User: Here are the two sequences.

The target, a UbiC transcription regulator-associated domain protein from Holdemania: MNEEVFVTRQLDQFESITQALEARGFHYTYPILNQSVIEANKLISEQLQIPIATRIFSYRKLRIVEEKPRSIEQVYIEYEKVRGIEALPLENRSLYRVLREQFGYDIRRNEEEIRIVHASEEEARLLHVAEDAEILMSTGLTYLDSVKPFEYFQIVAIPSFFKFRSVTTV

The starting nanobody: DVQLQASGGGSVQAGGSLRLSCVASQNINRFIYMGWYRQVPGSQRERVALIINEDTFYAGSVEGRFTISRDNAKNSIYLQMNNLKPEDSAVYYCRAYRGRDYWGQGTQVTVSS

Where do they meet?

Expert: The site includes a nonpolar target patch (P31, L33, L62, I64, L126) and the charged residues E67, E91, E122 and R125. Numbering is sequential along each chain, not an antibody scheme. All structures and binding effects here come from a model, with no assay behind them.

User: The first round is Y33I/F57M. In CDR1, Y33 hydrogen-bonds to target T29 and rests on P31 and I64; in CDR2, F57 covers target L33 and L126. What is the net effect?

Expert: A large predicted loss, with no reliable placement of the nanobody. Removing both rings probably strips away nonpolar contact, though their shares cannot be separated.

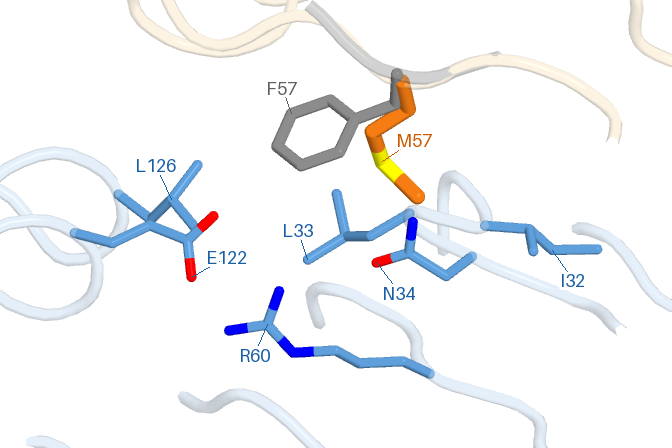
F57M overlaid on the earlier pose near target L33 and L126, with the old side chain gray, the new orange and target residues blue. The close-ups each come from a single predicted structure, whose polar contacts are dashed; the discussion ignores those that don't recur across predictions.

User: D55 in CDR2 forms a salt bridge with target R125 but sits near the like-charged E122. Does D55Q compromise recognition?

Expert: Yes, severely in the prediction, and no trustworthy pose remains. Losing the bridge apparently outweighs relieving the repulsion.

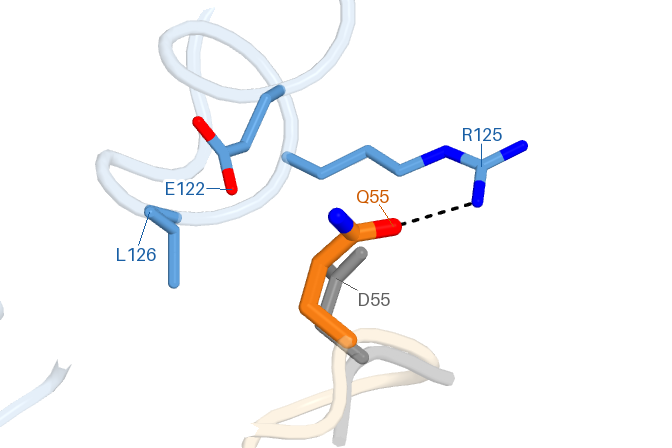
D55Q beside target E122, R125 and L126.

User: Does D55N, at that same bridge, give the target a stronger partner?

Expert: No, a much weaker predicted one, again without a dependable pose. Asparagine keeps aspartate's size, so the missing charge is the likely cause.

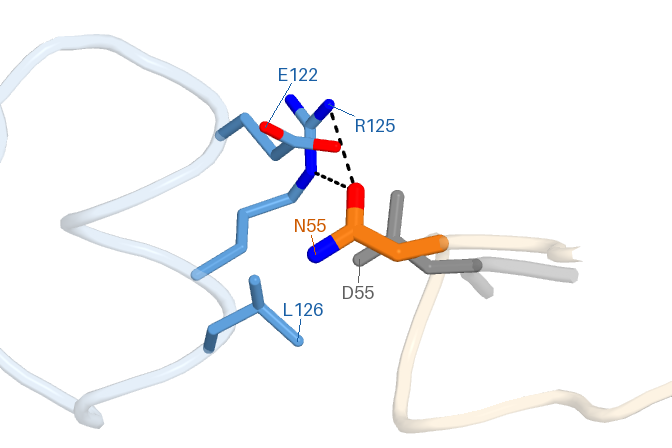
D55N beside target E122, R125 and L126.

User: G99 in CDR3 only grazes target E67. Comment on whether G99R favours binding.

Expert: It strongly favours predicted binding and becomes the current lead. R99 lies against E67 and gains a backbone hydrogen bond to it. Positive charge may also suit this acidic spot.

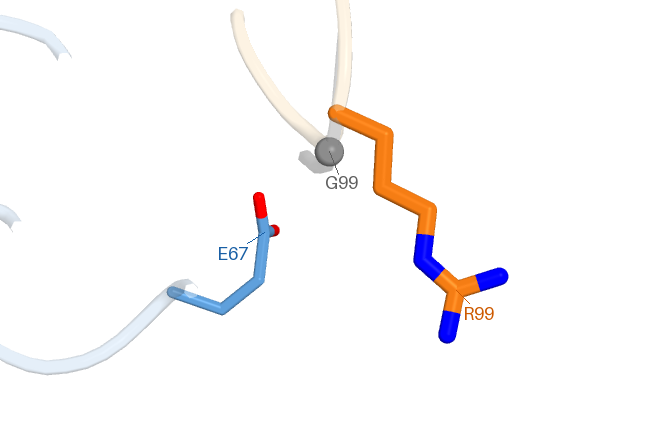
G99R beside target E67.

User: In this lead, D55 bridges to target R125, near E122, and touches L126. Is D55R deleterious?

Expert: Yes, the model finds it highly deleterious. R55 lies along target E122 and R125, probably trading attraction to R125 for repulsion. Neighbouring contacts shift too: binder I52 reaches target L62, while L50 leaves target P31.

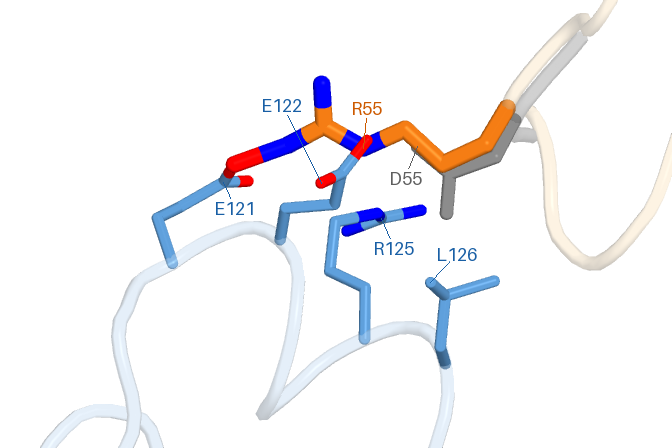
D55R among target E121, E122, R125 and L126.

User: In CDR3, R95 pairs with target E91 and Y97 rests on T29. What is the net effect of R95M/Y97F?

Expert: A predicted loss. M95 makes no lasting contact, while F97 touches target H27 and T29. The broken salt bridge is a plausible but unisolated cause.

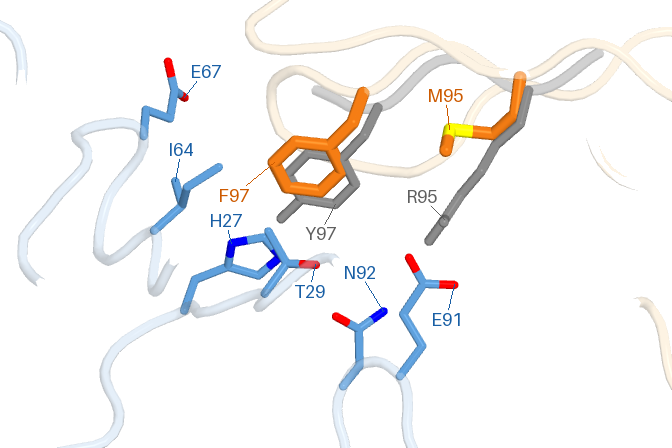
R95M/Y97F near target H27, T29 and E91.

User: D101 in CDR3 brushes target N92. Does D101N compromise recognition?

Expert: Yes, predicted recognition suffers. N101 has no persistent contact, but so marginal a change hardly explains the result.

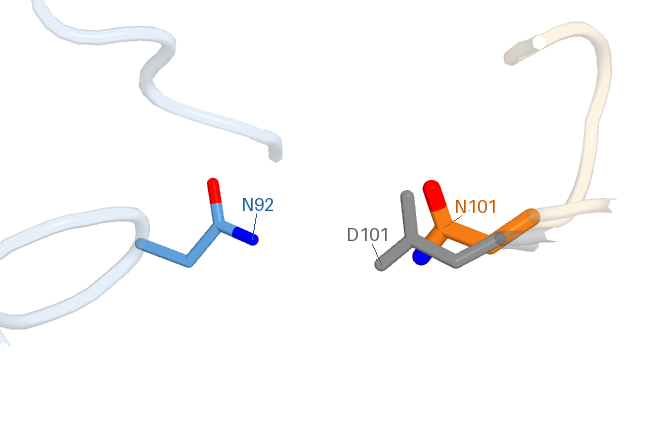
D101N beside target N92.

User: Y33 hydrogen-bonds to target T29 and lies against T29, P31 and I64. Does Y33F make a stronger partner?

Expert: No, a roughly equivalent one in the model, so the lead keeps tyrosine. F33 loses T29 but holds P31 and I64, suggesting the ring matters more than the hydroxyl.

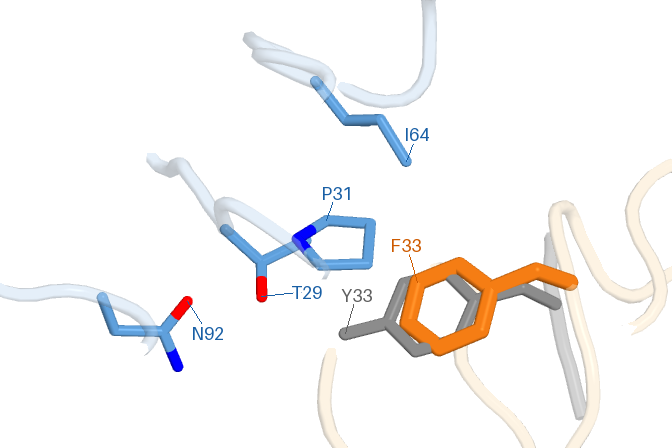
Y33F near target T29, P31 and I64.

User: Y33 has those same contacts, and R98 in CDR3 now just skims target E67. Does Y33R/R98V favour or disfavour binding?

Expert: It heavily disfavours predicted binding, leaving no credible pose. A charge probably suits the P31/I64 surface poorly, though R98V may contribute.

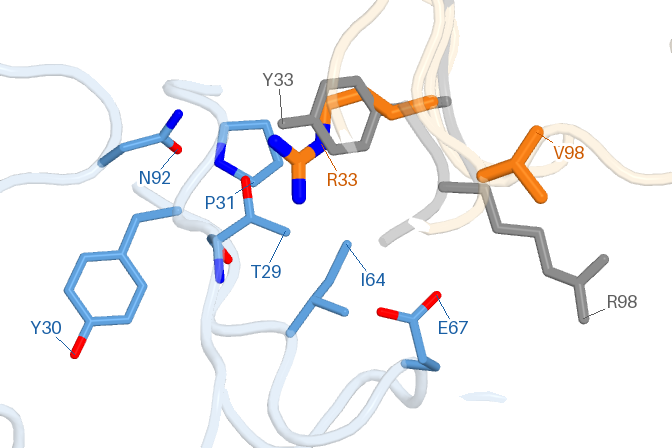
Y33R/R98V overlaid on the earlier pose near target T29, P31, I64 and E67.

User: F57 covers target L33 and L126, and D101 brushes N92. Is F57G/D101G deleterious?

Expert: Yes, severely so by prediction, with no convincing pose. Glycine would uncover both leucines and may loosen the loops; either substitution could be responsible.

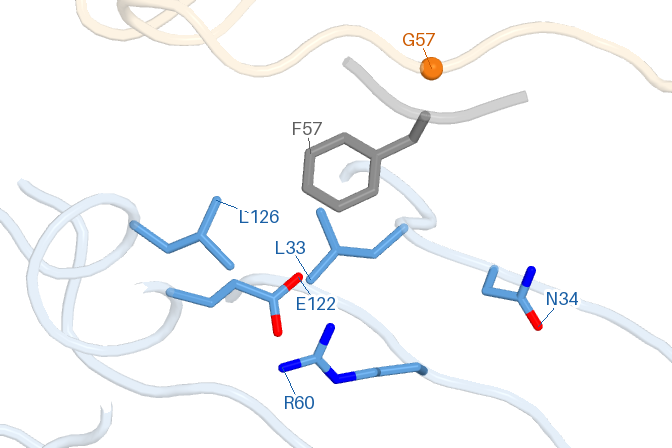
F57G near target L33 and L126.

User: Binder I32 in CDR1 touches target I64 and E67, and E54 in CDR2 bridges to R125. What is the net effect of I32L/E54D?

Expert: A predicted gain, and both substitutions enter the current lead. L32 keeps the same partners, D54 has no stable contact, and Y97 gains a hydrogen bond to target E67. Leucine may let the loops settle better, but neither substitution is tested alone.

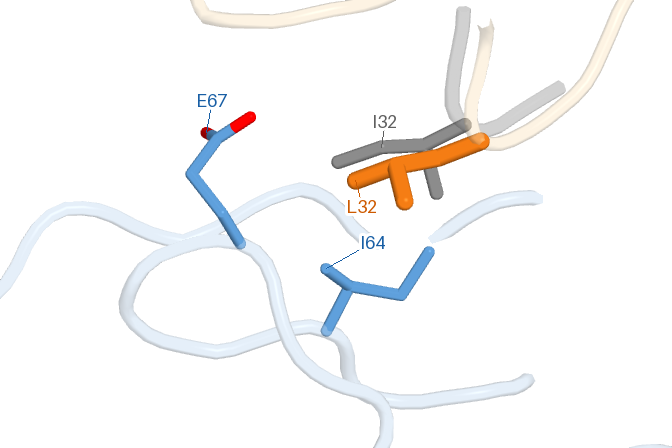
I32L beside target I64 and E67.

User: Y33 sits on target T29, P31 and I64, and I52 in CDR2 on L126. Does Y33F/I52V compromise recognition?

Expert: Yes, computed recognition declines. F33 loses T29, while V52 still reaches L126. Since Y33F was neutral earlier, the smaller valine is the likelier cause.

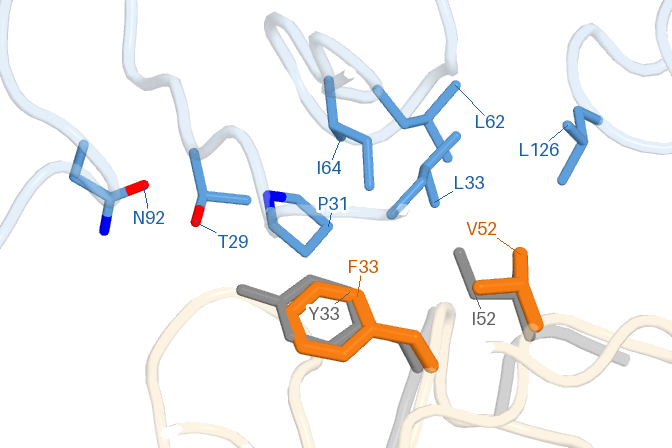
Y33F/I52V near target T29, P31, I64 and L126.

User: With Y33 placed as before and R98 skimming target E67, does Y33F/R98K make a stronger partner?

Expert: No, a weaker predicted one. F33 again loses T29, and K98 skims E67 just as arginine does. Suspicion falls on the lysine, but the contacts offer no explanation.

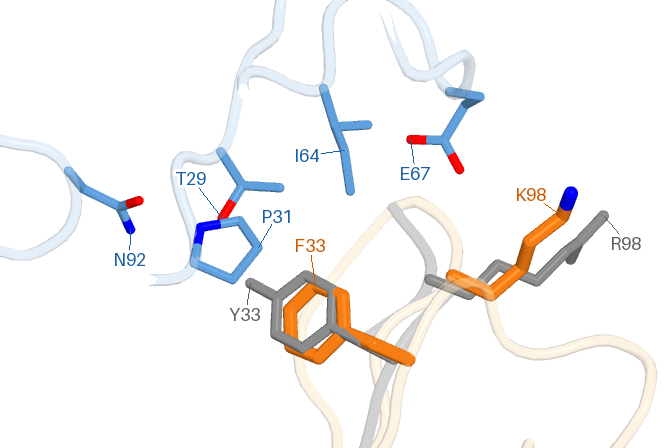
Y33F/R98K near target T29, P31, I64 and E67.

User: L32 touches target I64 and E67; Y97 rests on T29 and hydrogen-bonds to E67. Comment on L32N/Y97H.

Expert: It disfavours modelled binding. N32 stays on I64 and hydrogen-bonds to E67, while H97 keeps only T29. The new bond seemingly cannot repay the loss of leucine's packing and tyrosine's bond.

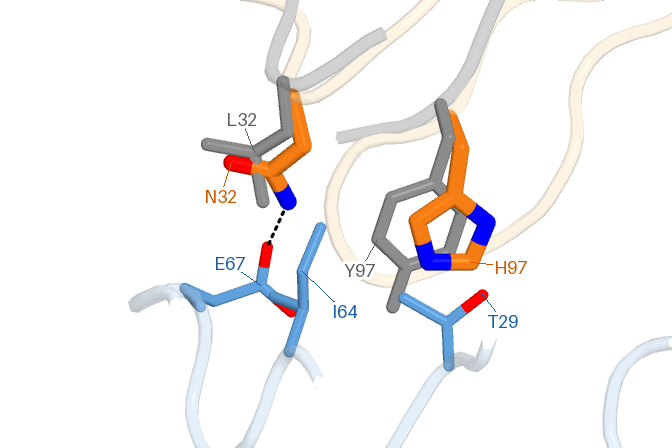
L32N/Y97H near target T29, I64 and E67.

User: N29 in CDR1 makes no regular contact, and Y33 still holds target T29, P31 and I64. Is N29S/Y33F deleterious?

Expert: No, it is predicted to be about neutral, and the lead stands. S29 also stays clear, and F33 keeps P31 and I64, again suggesting a dispensable hydroxyl.

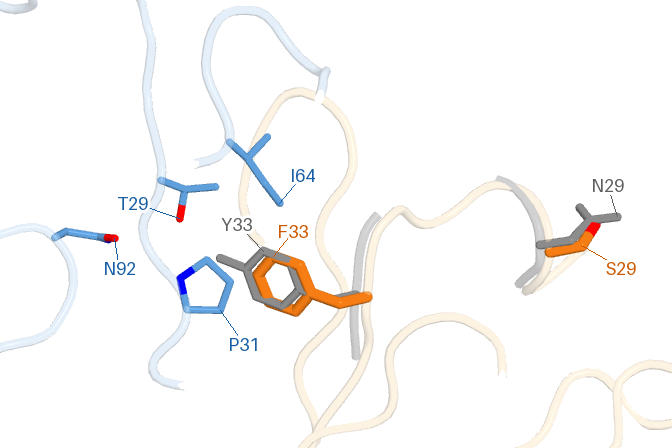
N29S/Y33F with target T29, P31 and I64.

User: D55 bridges to target R125, and F57 covers L33 and L126. What is the net effect of D55S/F57D?

Expert: A large predicted loss, with no reliable pose. Serine gives up the bridge and aspartate would put charge against leucines; both probably hurt.

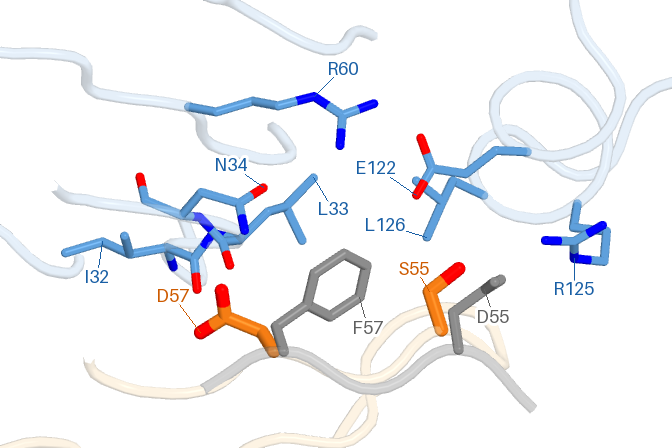
D55S/F57D overlaid on the earlier pose near target L33, R125 and L126.

User: N53 in CDR2 hydrogen-bonds to target H128, and D55 sits between R125 and E122. Does N53G/D55L compromise recognition?

Expert: No, predicted recognition improves, making this the current lead. G53 loses its contact, but L55 nestles against target E122, R125 and L126. Nonpolar packing may replace the bridge in a way the polar substitutes cannot, perhaps helped by glycine's flexibility. Neither substitution earns sole credit.

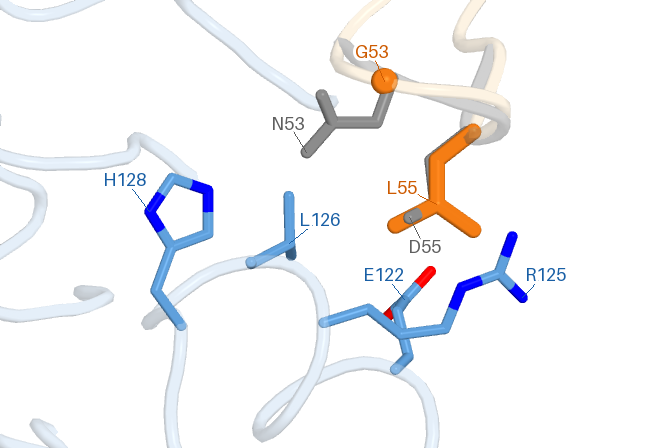
N53G/D55L near target E122, R125, L126 and H128.

User: L32 still touches target I64 and E67. Does L32N alone make a stronger partner?

Expert: No, a far weaker predicted one. N32 touches I64 and hydrogen-bonds to the E67 backbone, while Y97 loses its bond to E67. Leucine probably both suits I64 and helps position Y97.

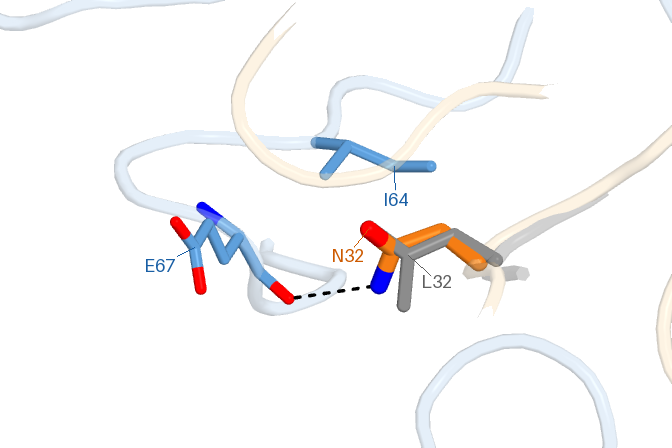
L32N beside target I64 and E67.

User: Which design is best overall?

Expert: The one carrying I32L/N53G/E54D/D55L/G99R: DVQLQASGGGSVQAGGSLRLSCVASQNINRFLYMGWYRQVPGSQRERVALIIGDLTFYAGSVEGRFTISRDNAKNSIYLQMNNLKPEDSAVYYCRAYRRRDYWGQGTQVTVSS

It is predicted to bind far better than the start, with a confidently modelled interface in which D54 now bridges to target R125.

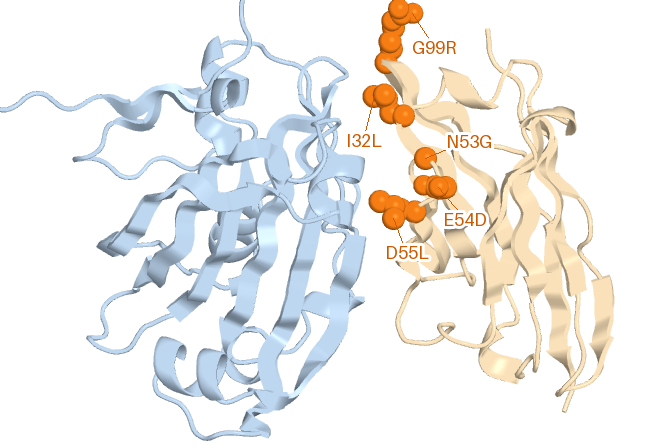
The final complex, with the target pale blue, the binder pale orange and side chains differing from the start as orange spheres.

User: What does this target want from a binder?

Expert: The predictions favour nonpolar cover for two patches. Target P31 and I64 take a ring at binder position 33, tyrosine or phenylalanine, with L32 alongside on I64. Target L33 and L126 take F57, with I52 and L55 also on L126.

Around these, they favour R99 and Y97 at target E67, R95 at E91, and an acid near R125. Framework Y37 and R47 add hydrogen bonds to target E91 and the I32 backbone. Leucine at 55 is supported only together with G53 and D54.

They argue against asparagine at 32 and against glutamine, asparagine or arginine at 55. Every variant lacking the ring at 33 or 57 fares badly, though always with a second substitution. R98 and D101 also look worth keeping despite their faint contacts.